# Side-chain substitutions in a minibinder against a DUF4367 protein

The target was a DUF4367 domain-containing protein from Bacillota, possibly a single domain of it, and the starting design was a 91-residue minibinder. All structures and binding outcomes described here were computed, and none came from an experiment.

Target sequence: MIVKDQEKLNDYTCFKVILPQYLPEGYEFDRAEFYKGENGVVKDSKYIDLYFVNKETGKQIFMQQRFADEETAYSMSTGDKIEKVKINGVDAVISDGGNIDWENNGVLYSMHMHGKDISRSEIIKAAESVK

Starting design: MVKEVSVEVLSSDAVRVRLEYEDGVEEFEFPISEEQKKRSIRVLKKRVELGGKVKLIEVFADDEFDHINVKLPKGLMEGDHNLLIIKLKEQ

Modelled complex:
Amino acid sequence: MIVKDQEKLNDYTCFKVILPQYLPEGYEFDRAEFYKGENGVVKDSKYIDLYFVNKETGKQIFMQQRFADEETAYSMSTGDKIEKVKINGVDAVISDGGNIDWENNGVLYSMHMHGKDISRSEIIKAAESVK
Amino acid sequence: MVKEVSVEVLSSDAVRVRLEYEDGVEEFEFPISEEQKKRSIRVLKKRVELGGKVKLIEVFADDEFDHINVKLPKGLMEGDHNLLIIKLKEQ
């Protein structure tokens, strides 16, 4: 299910969706995507997929938020180099491939910013703007 | 317990995730739809049966396949944190 109205995202989740207040130049919210439930109904979803698109280049930033529990818990495998950083005082893992993952206030966050035009400092700034 | 995770790019149409156990292997193919091919990041999701339970595996790949990441259910590999990142073995 696709939702283009960012004012309606919390209607479908069991947690508060917090959008980044900062994105690299040219990127804007495009849509949310939800995994359909058993009856094709999206209600109290533990997952949200968010796409931000640069309309001039067509490039995308992907963000996933999950309500943190035993079901949603994950590990991530990557061939990229990883590093621990602090995001608003919370431990996060950033990769040199443009990923950053953290947990805050019962929500698991991951951002995938795989652009050569997106610097490490921009990735950190975007993640810190999720508050 | 999974000892190793690897990903093989089969073509522009699919990737394969391989979970290597001490005494066996499981493989899952993730098709890349025509719609996903138009994206600069591919987000591929599959619900699979692992240990008698349905679990979610997700694959994230850029359009050049330079950066491939796999989200696995916690508890498949050794780790006690949701943010455990384990290096992916390329094929």
């Amino acid at each position: 299910m696709i939702v283009k109205d960012q004012e309606k995202l919390n209607d479908y989740t069991c947690f508060k969706v917090i959008l980044p207040q900062y994105l690299p130049e040219g990127y804007e919210f495009d849509r949310a995507e939800f995994y359909k439930g058993e009856n094709g109904v999206v209600k109290d979803s533990k997952y949200i997929d968010l796409y931000f698109v640069n309309k001039e280049t067509g490039k995308q930033i992907f963000m996933q938020q999950r309500f943190a529990d035993e079901e949603t818990a994950y590990s991530m495998s990557t061939g990229d180099k990883i590093e621990k950083v602090k995001i608003n005082g919370v431990d996060a893992v950033i990769s040199d491939g443009g990923n950053i993952d953290w947990e805050n206030n019962g929500v698991l966050y991951s951002m995938h910013m795989h652009g050569k035009d997106i610097s490490r400092s921009e990735i950190i700034k975007a993640a810190e703007s999720v508050k | 317990m999974v000892k190793e995770v690897s990903v093989e790019v089969l073509s522009s149409d699919a990737v394969r995730v391989r979970l290597e156990y001490e005494d066996g292997v499981e493989e899952f193919e993730f098709p890349i739809s025509e719609e996903q091919k138009k994206r600069s990041i591919r987000v591929l999701k599959k619900r699979v049966e692992l240990g008698g339970k349905v679990k979610l595996i997700e694959v994230f790949a850029d359009d050049e396949f330079d950066h491939i990441n796999v989200k696995l259910p916690k508890g498949l590999m050794e780790g006690d944190h949701n943010l455990l990142i384990i290096k992916l073995k390329e094929q």

The binder lay across the target's β-sheet, pairing its backbone at Val70 and Leu72 with target Ser77 and Ser75. Its Ile41, Val43 and Phe60 gathered around target Phe62, while its Lys45 and Glu58 formed salt bridges with target Asp49 and Arg66, respectively.

Each mutant was compared with its parent, the best design at that point. Residues below belong to the binder unless marked as the target's.

## S40D, K71R and N82S

This mutant was predicted to bind the target better than its parent, the starting design. Asp40 kept the loop's hydrogen bond to the backbone of target Gln60 and added contact with target Lys59 and His114, plausible partners for a carboxylate, although target Asp117 was also near. Arg71, like lysine, hydrogen-bonded to target Gln64 and Ser110, and Ser82 grazed target Ser77 and Thr78. Elsewhere, Glu35 gained a salt bridge to target Arg31, while Arg39 lost one to target Glu33. No substitution could be credited alone, and all three were carried forward.

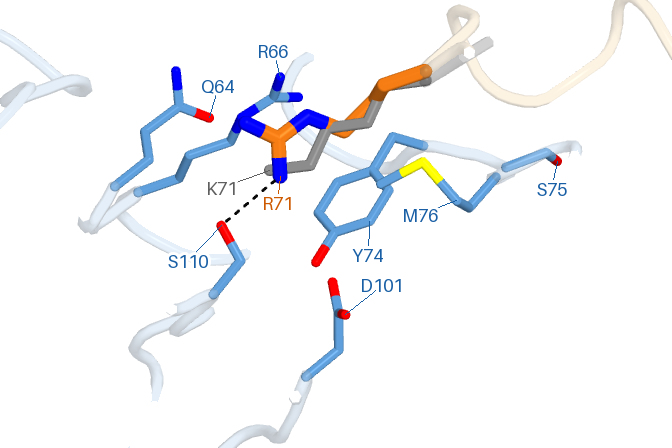
K71R near target Gln64, Tyr74, Met76 and Ser110, with the old side chain gray, the new one orange and target residues blue, as in every close-up. Each close-up shows one of several predicted models, with close polar atoms joined by dashes; the text goes by what most predictions agree on, which may be fewer bonds.

## V5Y, E58K and F60L

Against the parent, these substitutions likely lost heavily on binding. Lys58 paired with target Asp49 but gave up glutamate's links to target Gln64 and Arg66, suggesting that the site preferred an acid. The smaller Leu60 no longer reached target Met76, Tyr5 hydrogen-bonded to target Ser77, and the binder shifted position.

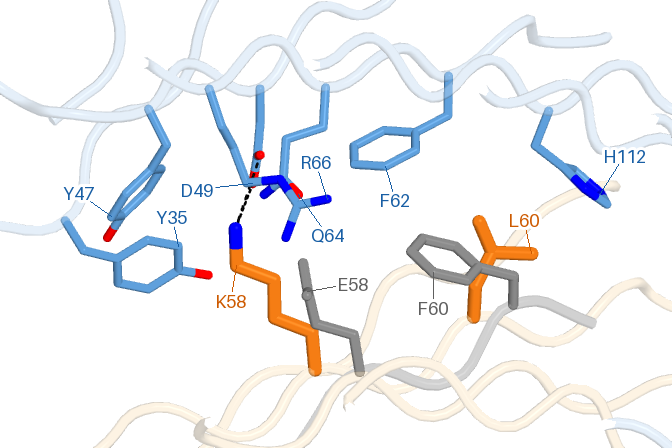
E58K and F60L with target Asp49, Phe62, Gln64, Arg66 and His112.

## R39V, I41V and I68L

This form performed worse than the parent in the predictions. Val39 lacked arginine's contact with target Val53 and its hydrogen bond to the backbone of target Gly58, so lost reach may have mattered. Val41 traded target Met113 for nearby contacts, and Leu68 remained marginal to the interface.

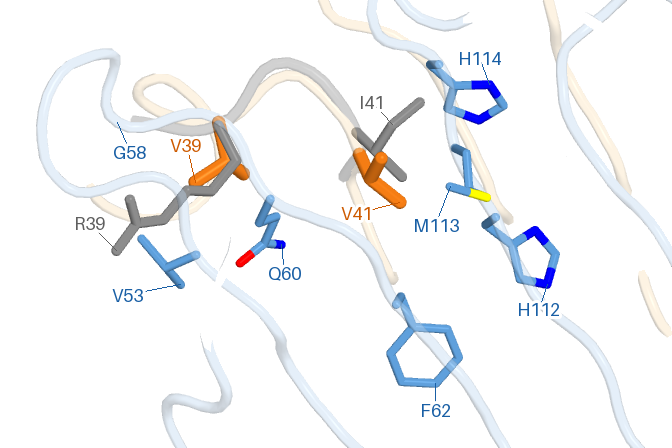
I41V and R39V with target Val53, Gly58, Gln60 and His114.

## Q36E, R71K and H81Q

These substitutions were likely neutral for binding, and the parent was retained. Lys71 reproduced arginine's contacts, suggesting that either long, basic side chain could serve. Glu36 lost the hydrogen bond to target Gln60, and Gln81 only brushed target Met76. The salt bridge from Glu35 to target Arg31 also disappeared, without evident net cost.

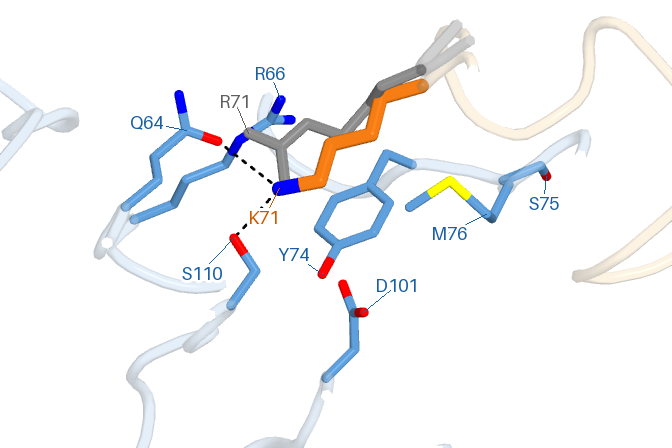
R71K with target Gln64, Tyr74, Met76 and Ser110.

## I41L and D63N

Against the parent, this pair likely lost on binding. Leu41 exchanged target Met113 for target Phe62 and His112. Asn63 lost aspartate's hydrogen bond to target His114, and Asp40 also left that histidine. Poorer engagement of the histidine may have outweighed the new nonpolar contacts.

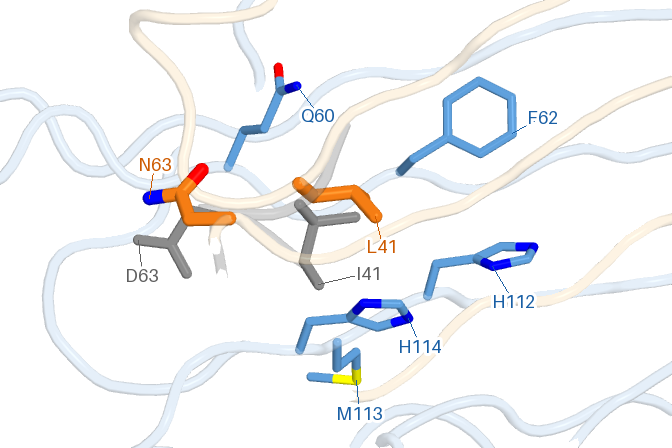
I41L and D63N with target Phe62, His112, Met113 and His114.

## Q36M, V43A and R71M

The modelled binding of this form was worse than the parent's. Met71 still lay against target Tyr74 and Met76 but lacked the hydrogen bonds to target Gln64 and Ser110 that both lysine and arginine had made. Ala43 no longer reached target Tyr51, and Met36 made no lasting contact. Any of these losses could have contributed.

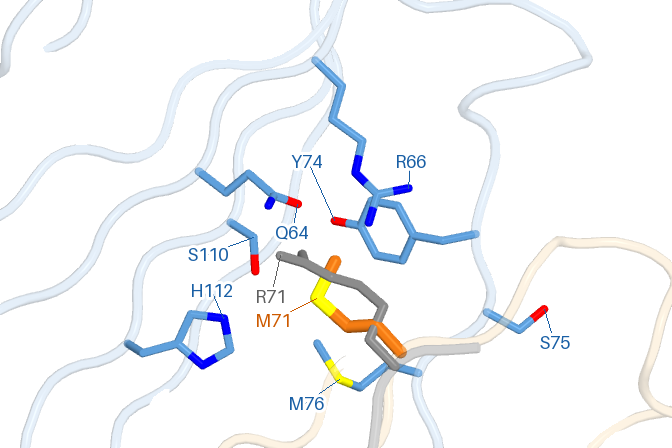
R71M with target Gln64, Tyr74, Met76 and Ser110.

## Q36Y, V43N and K45I

Relative to the parent, these substitutions were likely very detrimental to binding. Ile45 could not replace lysine's salt bridges to target Glu33 and Asp49. Asn43 found hydrogen bonds to target Tyr35 and Asp49 but placed a polar amide against target Phe62, probably a poor exchange for valine. Tyr36 found no stable partner.

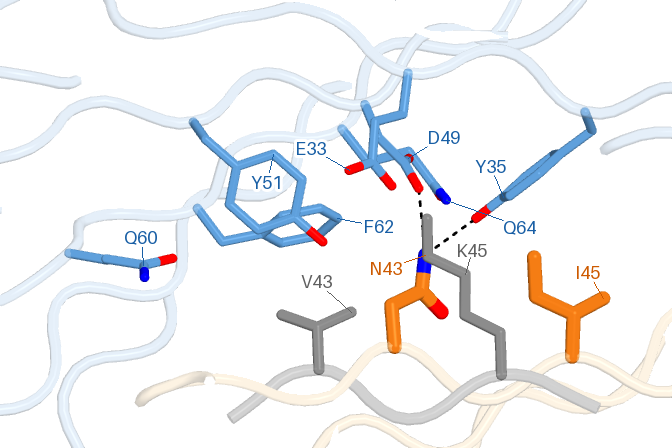
V43N and K45I with target Glu33, Tyr35, Asp49 and Phe62.

## V5S and D63L

This pair likely lost to the parent on binding. Ser5 replaced nonpolar contact with a hydrogen bond to target Ser77. Leu63, like asparagine earlier, failed to hold target His114, consistent with a preference for aspartate in this loop.

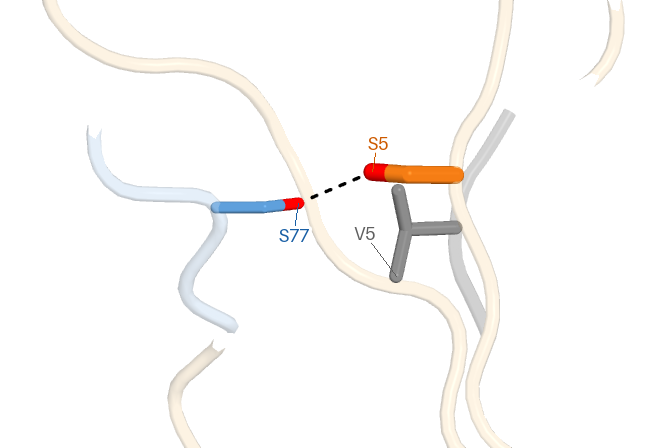
V5S beside target Ser77.

## K74R and L83M

This form was computed to perform on a par with the parent, which was kept. Arg74 preserved the backbone hydrogen bond to target Ala73 and the contact with target Tyr74, neither of which should require lysine specifically. Met83, like leucine, only skimmed the target.

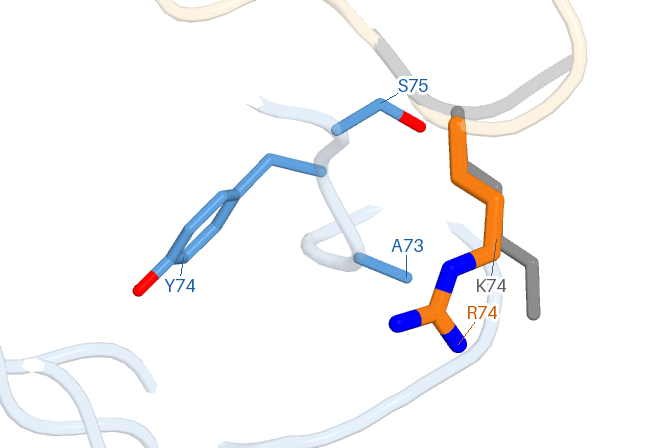
K74R with target Ala73, Tyr74 and Ser75.

## V5F and H67V

These substitutions were predicted to be strongly detrimental relative to the parent. Histidine had hydrogen-bonded to target Asp80 and rested against target Asp96 and Gly97, whereas Val67 touched only the glycine. This acidic pocket probably favored a hydrogen-bond donor, although Phe5, still against target Ser77, may have shared the blame.

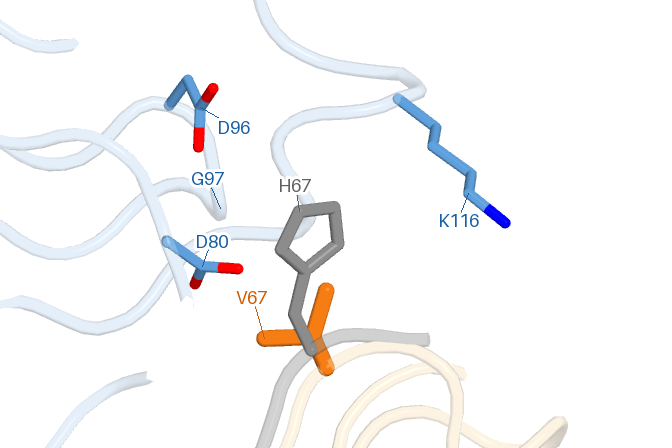
H67V with target Asp80, Asp96 and Gly97.

## I41L, N69L and S82N

Against the parent, this mutant likely lost on binding. Leu41 spread over more of the target, but Asp40 and Asp63 again lost hold of target His114. Leu69 could not make asparagine's side-chain hydrogen bond to target Thr78, and Asn82 remained peripheral. Broader nonpolar contact apparently did not repay the polar losses.

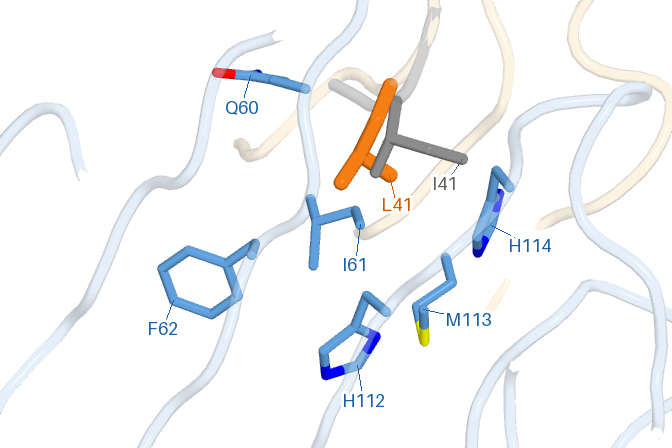
I41L with target Gln60, Phe62, His112 and His114.

## L56H, V70F and L83F

This form performed worse than the parent in the model. His56 stayed against target Tyr35, and Phe83 hardly engaged the target. Phe70 kept its backbone pairing with target Ser77 and added side-chain contact, but Val5 lost that serine and Arg71 lost target Met76. The ring may have crowded the paired strands.

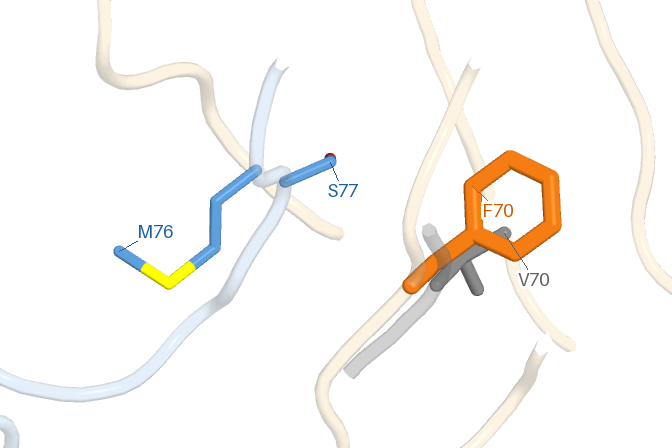
V70F with target Met76 and Ser77.

## V43Y, D66W and M77S

These substitutions were likely highly detrimental to binding relative to the parent. The mutant could not be placed reliably on the target, so its contacts were unknown. Tyrosine may have overfilled valine's site between target Tyr51 and Phe62, and tryptophan removed the charge that had paired with target Lys116. Met77 had made little contact.

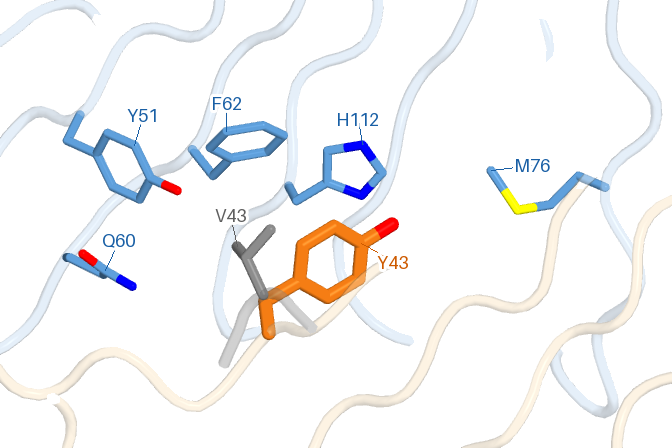
V43Y, laid onto the parent's pose, with target Tyr51 and Phe62.

## V43N and L72F

Against the parent, this pair likely lost by a wide margin. Phe72 retained the backbone pairing with target Ser75 and added side-chain contact. Asn43 again hydrogen-bonded to target Asp49 at the expense of contact with target Tyr51. The repeated result suggested that this aromatic patch preferred valine, though neither mutant isolated V43N.

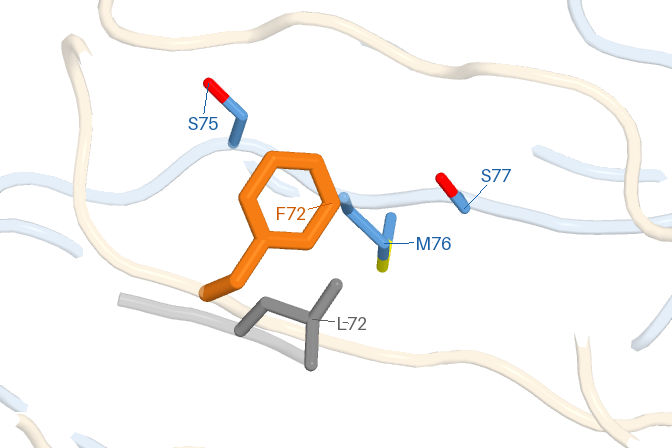
L72F with target Ser75, Met76 and Ser77.

## R39G, E58Y and V70I

This form was expected to bind less well than the parent. Tyr58 hydrogen-bonded to target Asp49 and Gln64 but, like lysine earlier, forfeited the salt bridge to target Arg66. Gly39 surrendered arginine's contacts almost entirely, while Ile70 preserved the strand pairing. The two lost charged side chains were plausible causes.

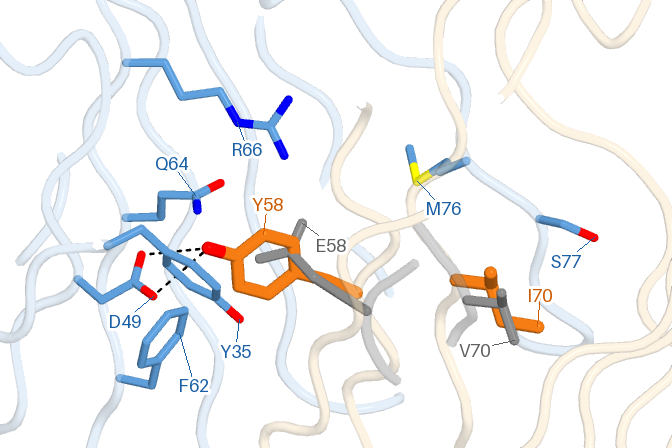
E58Y and V70I with target Asp49, Gln64, Arg66 and Ser77.

## N69S and H81Y

Relative to the parent, this pair was likely beneficial for binding. Ser69 kept the hydrogen bond to target Thr78 and added one to target Asn99. Whereas His81 had made no lasting contact, Tyr81 settled against target Met76, Ile82 and Val93, a hydrophobic patch suited to an aromatic ring. Either substitution could have produced the gain, and both were carried forward.

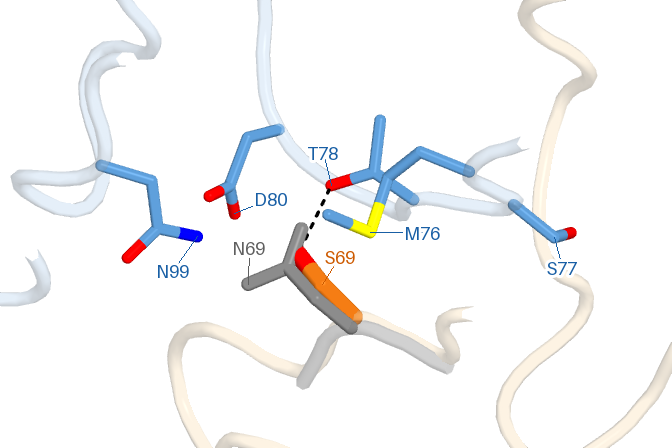
N69S with target Met76, Thr78 and Asn99.

## D40E, V70I and L83F

Against the new parent, this mutant likely lost on binding. Glu40 retained contact with target Lys59 but lost target His114 and the hydrogen bond to the backbone of target Gln60, suggesting that it was too long. Ile70 and Phe83 changed little locally, although each had appeared in an earlier unfavorable mutant.

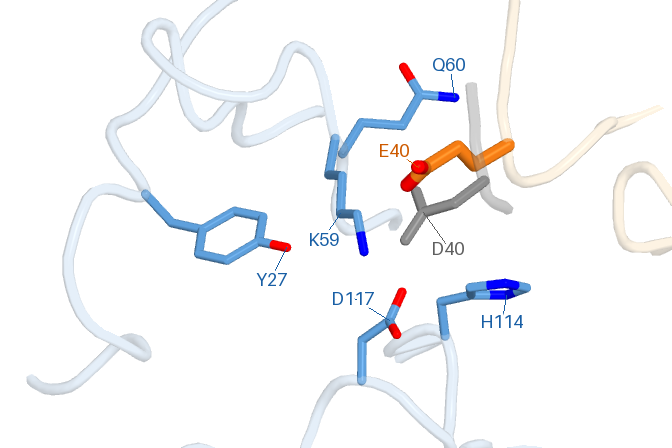
D40E with target Lys59, Gln60, His114 and Asp117.

## R39Y and S82N

This form was predicted to perform worse than the parent. Tyr39 covered target Val53 and Gln60 but, like valine and glycine, lacked the hydrogen bond to the backbone of target Gly58. Asn82 kept the parent's backbone pairing with target Met76 and Thr78 while losing serine's hydrogen bond to target Ser77. Either missing bond may have mattered.

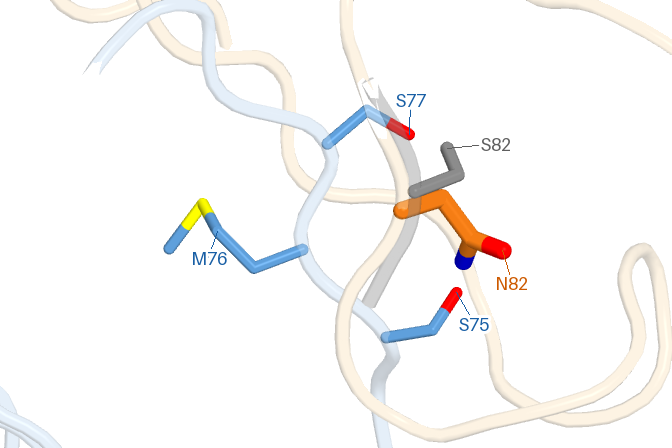
S82N with target Ser75, Met76 and Ser77.

## The final design

The best design overall carried S40D, N69S, K71R, H81Y and N82S. It was predicted to bind better than the starting design, and its interface was modelled with confidence.

Final sequence: MVKEVSVEVLSSDAVRVRLEYEDGVEEFEFPISEEQKKRDIRVLKKRVELGGKVKLIEVFADDEFDHISVRLPKGLMEGDYSLLIIKLKEQ

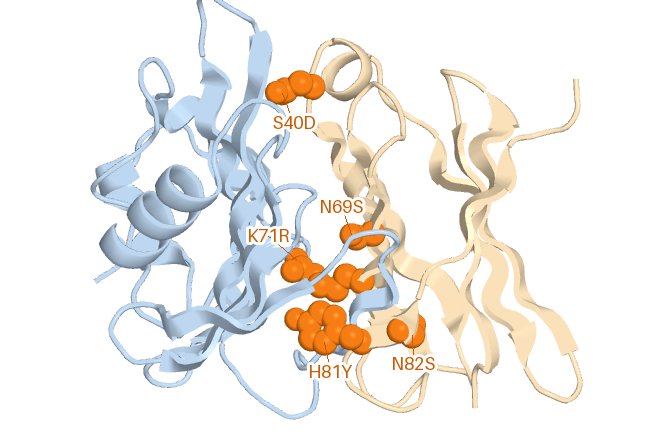
The final complex, with the target pale blue, the binder pale orange and the substituted side chains as orange spheres.

## What the target wants from a binder

Because substitutions were always combined, preferences at single positions remained inferences. The predictions favored backbone pairing along target residues 73–79, supported by small polar serines at binder positions 69 and 82 and by Tyr81 on the neighboring hydrophobic patch. They also favored compact, nonpolar Val43 and aromatic Phe60 against target Phe62, with Ile41 nearby.

Around this core, the predictions favored Lys45 for target Glu33 and Asp49, Glu58 for target Arg66, and His67 for target Asp80. Arginine or lysine suited position 71, arginine suited position 39, and aspartates at 40 and 63 suited target His114.

The predictions disfavored mutants that removed these charges or hydrogen bonds, replaced Val5 or Val43, or enlarged Val70 or Leu72, even when new contacts appeared. Conservative changes at positions 74 and 83 seemed tolerated, but brought no predicted gain.